Designing a nanobody against a bacterial KANL3/Tex30 hydrolase-like domain

Target, a bacterial KANL3/Tex30 alpha/beta hydrolase-like domain-containing protein: MIGELGSDGLVIGGKSMGGRMASLVADECEVAGLVCLGYPFHPPAKPEKTRTEHLAGLVTPTLVVQGDRDRFGTPEEVAGYELSGSIHVHWIPDGDHDLVPRKRSGRTAEQNWVEATEEILGFLNRIVG

Starting nanobody, numbered sequentially rather than by an antibody scheme: QVQLQESGGGLVQPGGSLRLSCAASGSVFNIFLAGWYRQDPGKGRELVALIFPEDMTYYAGSVKGRFTISRDNAKNTVYLEMSSLKPEDTAVYYCNAAAILRNRRAGNFWGQGTQVTVSS

A model of the two together, with the target as the first chain:
């Protein structure tokens, strides 16, 4: 419910498409921050079909927590995108779209989700504290 | 000031069910991220379940399919429904929440824990 106490201090977000939908309304609703988990920068196997146009002008402080093996957008691909300076992408080592690492990485899904949680908490403290 | 109060723990037989509640009190504007963790004596806390905006959830593999996290934003309360309980689920369960306060500050809050014991 955006707007019951005003949008000052409100943080919105979501996972995958939920995060993308939140990103489309963040500036218009004047929220304090946006958190996206596994932003779907493009469909798998169609890297030219990007979903980034509105991100270039986004003024809402934004954290994207992304696995570095996420098929919806890899570090190499994202480095080439025009993203607003308000957006910080945090890469989770060996994480896929659900932040799950391969067994051979030596990391666990729990470790990756704990790291994501810590980054989100740090972000929240920076933008509203 | 925000306080998290867990309730609903107790002794239950294997195969039984429990519902844990975590009520947030104080100057809470909204809970952005909440979760349940559990801890065996002498070990670190293990993540059990998380709930995110739009009620997106994550579950540890050991509890997936048996536990359900949910929340009631009107009551600033987070729940953990536990079913098909096993002796290995015995632990102290802690609620954690990242919340935005009415004074526009954010904080990471922990409850004091509630004991769950699964035993014949």

Every structure and outcome here is a computed prediction, not a measurement.

Mutant 1. Q: In the binder's CDR1, L33 rests against T117 on a target helix. What does L33N do?

A: It is predicted to impair binding, and the starting design remains the incumbent. The mutant has no reliable docking position, perhaps because a polar amide replaces a hydrophobic contact poorly.

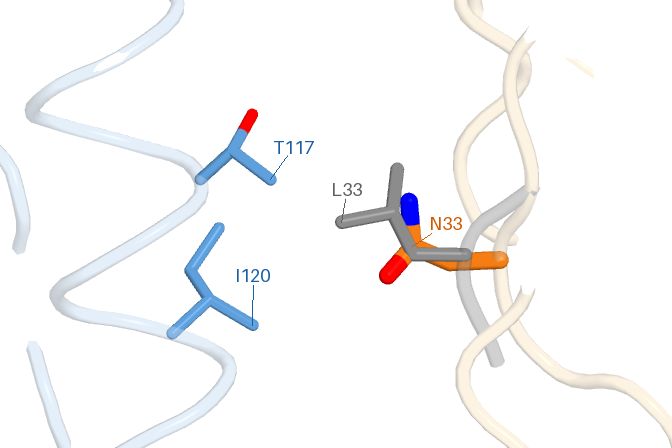
L33N overlaid on the earlier pose near target T117 and I120, with the old side chain gray, the new one orange and target residues blue. The close-ups each come from a single predicted structure, whose polar contacts are dashed; some don't hold up in repeat predictions, and the text doesn't count them.

Mutant 2. Q: In CDR2, P53 touches target G13, and E54 grazes target G13 and G18. In CDR3, A98 contacts target L121. How do P53N, E54T and A98I fare together?

A: The mutant is far superior by the score and becomes the incumbent. The binder repositions, and N53 and T54 hydrogen-bond to the backbone of target V11 and G13, respectively. T54 also meets target M1 and I12, while I98 lies against target T117 and I120. Polar groups gripping a strand and added hydrophobic bulk on a helix could both help, but no edit is isolated.

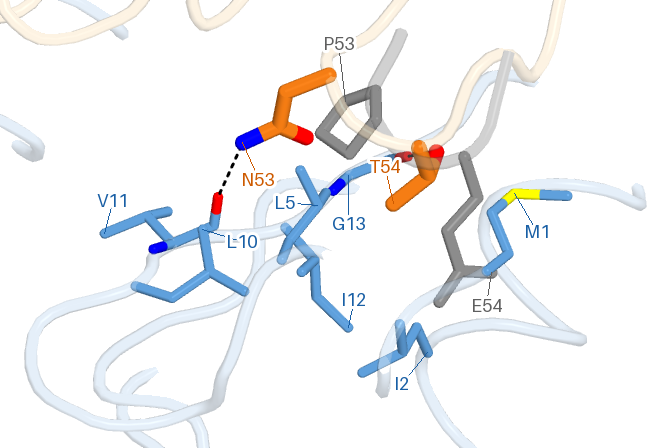
P53N and E54T near target M1, V11, I12 and G13, with the old binder overlaid on the new pose.

Mutant 3. Q: In CDR2, F52 sits against target G13, G14 and L37, while D55 brushes target M1. What follows from F52Y with D55L?

A: The pair is predicted to be very harmful and is dropped. Y52 keeps the same neighbors, and L55 has no lasting contact. The contacts leave the loss unexplained, though a buried hydroxyl or an exposed leucine could be costly.

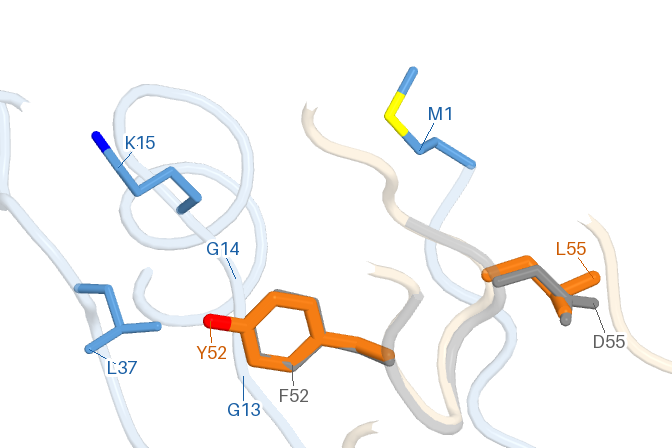
F52Y and D55L near target M1, G13, G14 and L37.

Mutant 4. Q: Binder D55 only skims target M1. What about D55G alone?

A: It is predicted to be harmless, and the incumbent stays. G55 makes no stable contact, and binder T54 loses its hydrogen bond to target G13 while binder N108 reaches target L121. The aspartate seems dispensable.

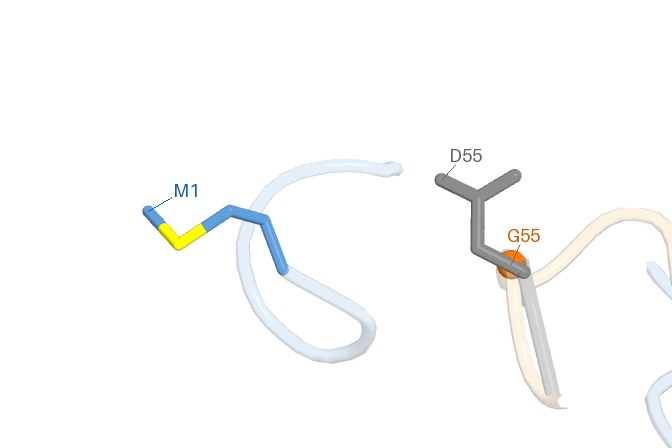
D55G near target M1.

Mutant 5. Q: F29 in CDR1 has no consistent target contact in the incumbent. Does F29L matter?

A: The score is essentially unchanged, so F29 stays. L29 also misses the target, suggesting that this position lies outside the current interface.

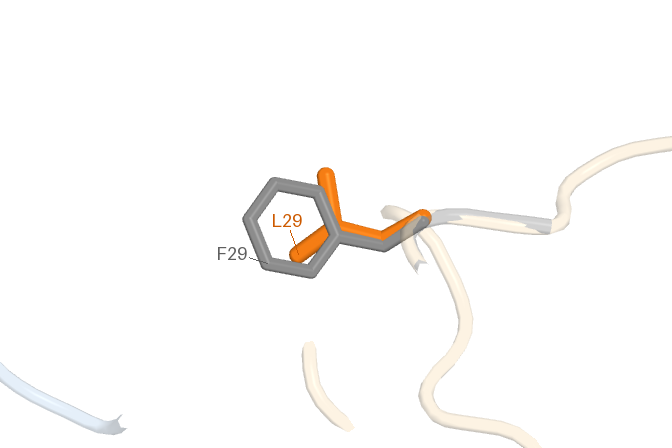
F29L, with no target residue close enough to be drawn.

Mutant 6. Q: Binder N53 hydrogen-bonds to the backbone of target V11. How does N53D compare?

A: It is about level with the incumbent and is not adopted. D53 only grazes target L10, V11 and I12, while binder M56 gains contact with target M21. A polar side chain of similar shape apparently suffices without that hydrogen bond.

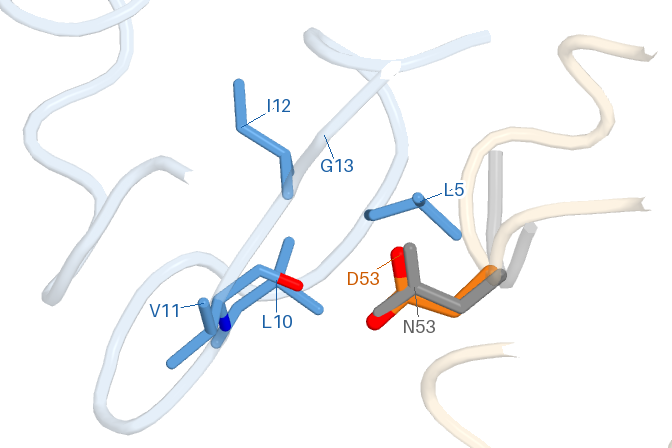
N53D near target L10, V11 and I12.

Mutant 7. Q: Binder N53 and R104 hydrogen-bond to the backbone of target V11 and V128, respectively, and binder I98 leans on target T117 and I120. What do N53T, I98V and R104K do?

A: Together they are predicted to impair binding, and none is kept. Only glancing contacts remain: T53 with target M1 and V11, V98 with the helix, and K104 with target V128 and G129. Shorter reach may be the shared problem.

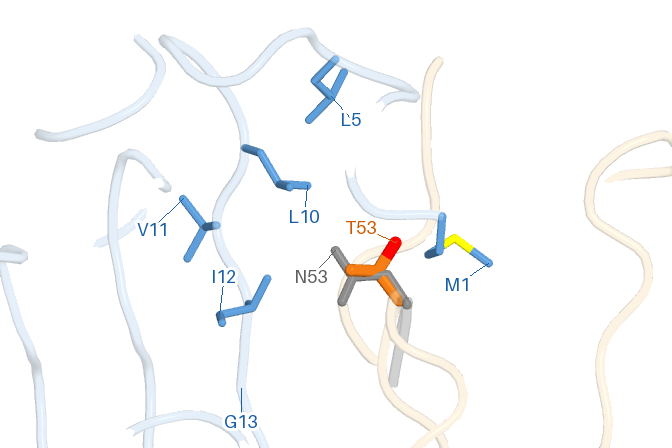
N53T near target M1 and V11.

Mutant 8. Q: Binder L33 brushes target I120, and binder Y58 touches target K15 and hydrogen-bonds to target D98. In CDR3, A106 contacts target L124 and forms a backbone hydrogen bond with target N125. What comes of L33H, Y58F and A106S?

A: The mutant is far inferior by the score and is discarded. It cannot be placed reliably on the target. F58 lacks the hydrogen-bonding hydroxyl, and the other edits bring polarity near hydrophobic helix residues, so any could be responsible.

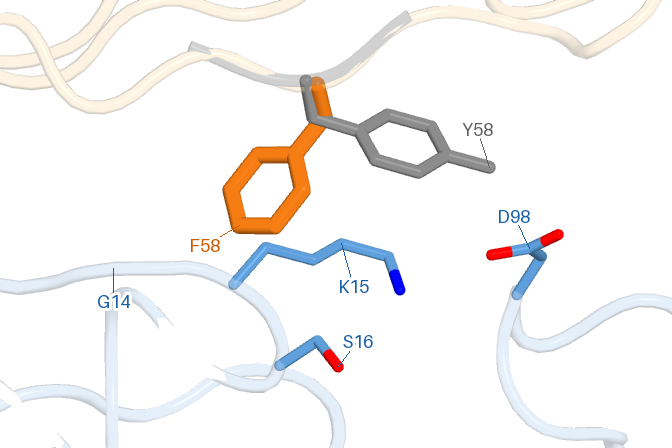
Y58F overlaid on the earlier pose near target K15 and D98.

Mutant 9. Q: Binder N53 hydrogen-bonds to the main chain of target V11. What is the effect of N53L?

A: This edit is predicted to impair binding severely, so N53 stays. L53 hardly reaches target V11, and binder R45 loses its backbone hydrogen bond to target E110, though binder R104 pairs with target D8. Since aspartate is tolerated, the likely problem is a nonpolar group facing polar backbone.

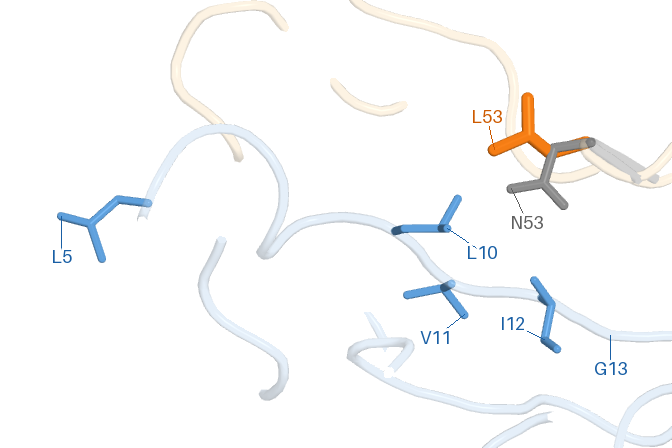
N53L near target L10, V11, I12 and G13.

Mutant 10. Q: In CDR1, F32 nestles among target V11, I12, G13, V35, I120 and L124. How does F32Y fare?

A: The change is predicted to be harmless, and the incumbent stands. Y32 retains target V11, I120 and L124 and hydrogen-bonds to the backbone of target I12, while binder T54 loses its bond to target G13. The ring still seems to fit, with gains and losses roughly balancing.

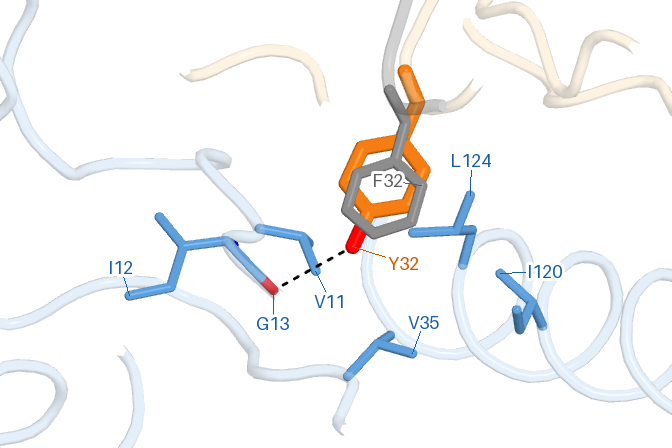
F32Y among target V11, I12, I120 and L124.

Mutant 11. Q: Binder N53 bonds to the backbone of target V11, binder I98 contacts target T117 and I120, and N103 in CDR3 has no lasting partner. What happens with N53P, I98V and N103P?

A: The score marks the mutant as far inferior, and it is set aside. The binder shifts: P53 touches target G13, V98 only skims the helix, and P103 stays clear. Binder T54 also loses its hold on target I12 and G13. Proline cannot donate a hydrogen bond, which may loosen CDR2 from the strand, though the other edits may contribute.

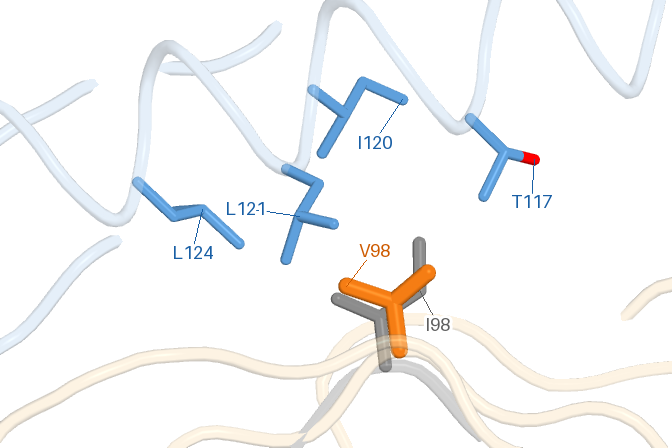
I98V near target T117, I120 and L124.

Mutant 12. Q: Binder F52 lies against target G13, G14 and L37. What does F52L bring?

A: It is predicted to improve binding and yields a new incumbent. L52 keeps those neighbors, binder N53 adds a hydrogen bond to the backbone of target G13, and binder M56 reaches target G14. Some contacts are lost, including binder Y58's hydrogen bond to target D98. A smaller hydrophobic group probably lets CDR2 settle closer to the glycines.

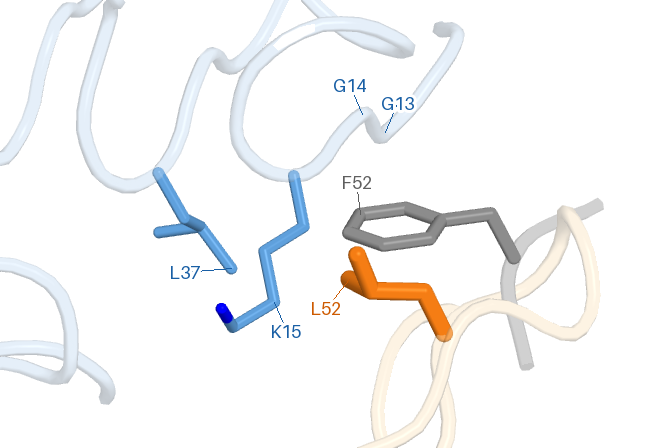
F52L near target G13, G14 and L37.

Mutant 13. Q: In CDR2, M56 touches target G14, K15 and G18, and Y58 touches target D98 and V100. How do M56S and Y58D perform?

A: The pair is predicted to be helpful, and this mutant takes over as incumbent. S56 hydrogen-bonds to the backbone of target K15, and D58 forms a salt bridge with that lysine. Binder L33 and framework Y37 now engage target W113. These gains plausibly outweigh repulsion between binder D58 and target D98, but neither edit is tested alone.

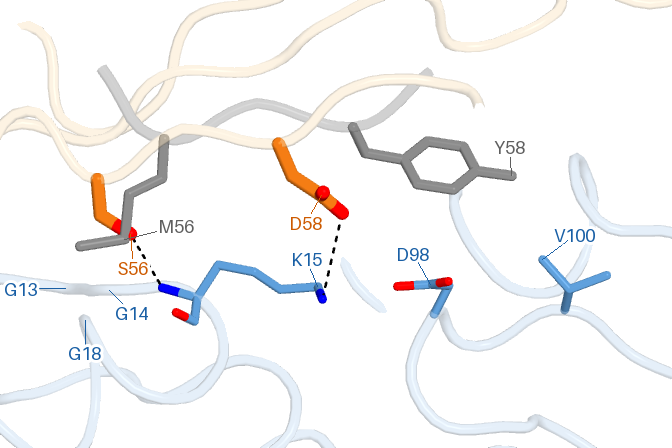
M56S and Y58D near target G14, K15 and D98.

Mutant 14. Q: Binder N53 bonds to the backbone of target V11 and G13, binder I98 contacts target T117, and binder R104 touches and hydrogen-bonds to target V128. What about N53S, I98A and R104G?

A: The combination is predicted to be very harmful and is rejected. No dependable binding position emerges. Each edit shortens a contacting side chain, which may weaken the strand and helix grips at once.

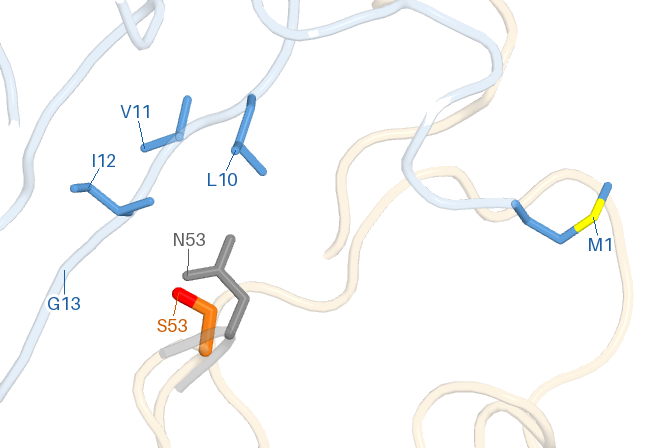
N53S near target V11, I12 and G13.

Mutant 15. Q: Binder F32 fills the hydrophobic site around target V11, V35, I120 and L124, and binder N53 bonds to target V11 and G13. What results from F32L with N53Y?

A: By the score this mutant is far inferior, leaving the incumbent in place. Its placement on the target is uncertain. Leucine may underfill the site, tyrosine may crowd the strand, or both.

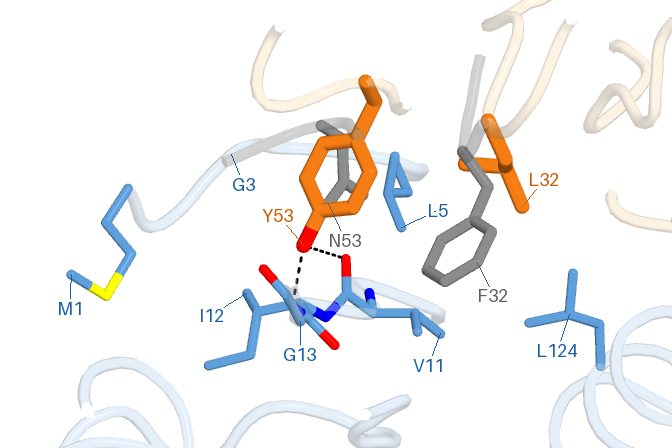
F32L and N53Y near target V11, I12, G13 and L124.

Mutant 16. Q: Binder T54 touches target I12 and hydrogen-bonds to the backbone of target G13. How does T54L compare?

A: It is predicted to impair binding, so T54 is retained. L54 contacts target I2 and I12 but cannot make the side-chain hydrogen bond. That bond also disappears harmlessly in mutants 4 and 10, so leucine's bulk or lack of polarity may matter too.

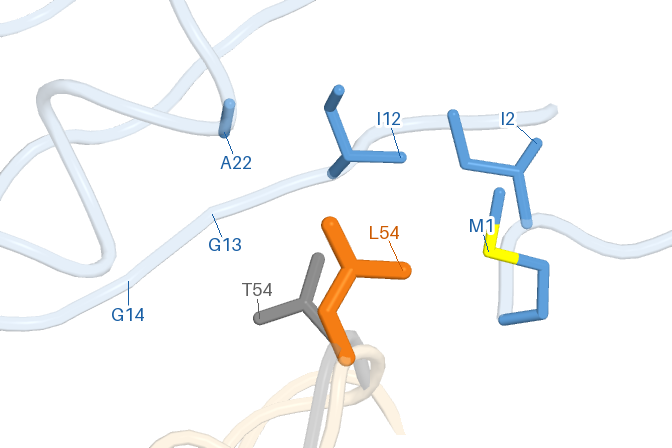
T54L near target I2, I12 and G13.

Mutant 17. Q: Binder S56 touches target G14 and bonds to the backbone of target K15, while binder D58 forms a salt bridge with K15 near target D98. What do S56N and D58Y do?

A: The mutant is inferior by the score and is not kept. N56 preserves the serine's contacts. Y58 touches target K15 and D98 without a salt bridge, and binder L33 and Y37 lose target W113. This points toward position 58, without isolating it.

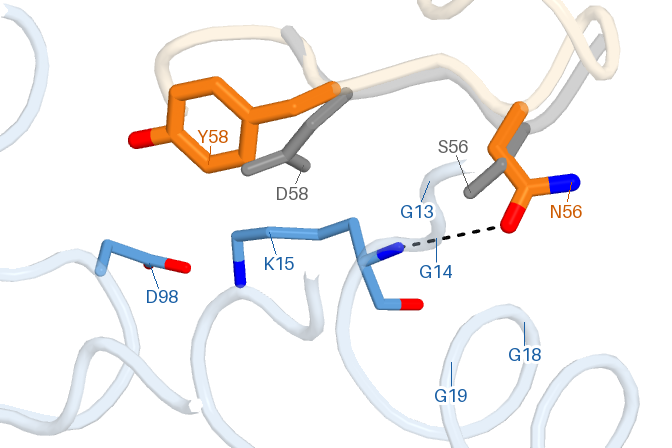
S56N and D58Y near target G14, K15 and D98.

The best design overall is mutant 13, which carries F52L, P53N, E54T, M56S, Y58D and A98I. It is far superior to the start by the score, and its interface is predicted with confidence.

Final sequence: QVQLQESGGGLVQPGGSLRLSCAASGSVFNIFLAGWYRQDPGKGRELVALILNTDSTDYAGSVKGRFTISRDNAKNTVYLEMSSLKPEDTAVYYCNAIAILRNRRAGNFWGQGTQVTVSS

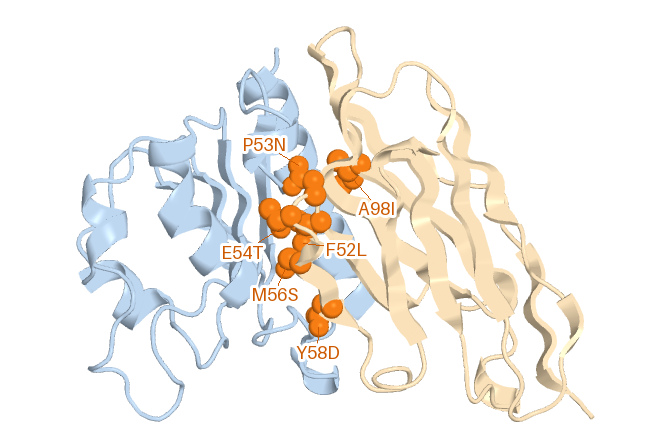
The final complex, with the target pale blue, the binder pale orange and side chains that differ from the start as orange spheres.

Along the target strand from V11 to K15, the predictions favor compact CDR2 side chains: leucine at binder position 52, asparagine or aspartate at 53, threonine at 54, and serine at 56 together with aspartate at 58, facing target K15. They also favor an aromatic ring at binder position 32, between that strand and target I120 and L124.

On the helical side, the favored design surrounds target W113 with binder L33, Y37, L47 and L50. It sets binder I98 against target T117, binder A106 against target L124, and binder I100 and R104 against target V128, although most of these are never varied alone. Binder positions 29 and 55 tolerate leucine and glycine, respectively.

The predictions argue against leucine at binder position 53 or 54 and asparagine at 33. Less certainly, because the edits come in groups, they disfavor tyrosine at 52, leucine at 32 and smaller side chains at 98 and 104.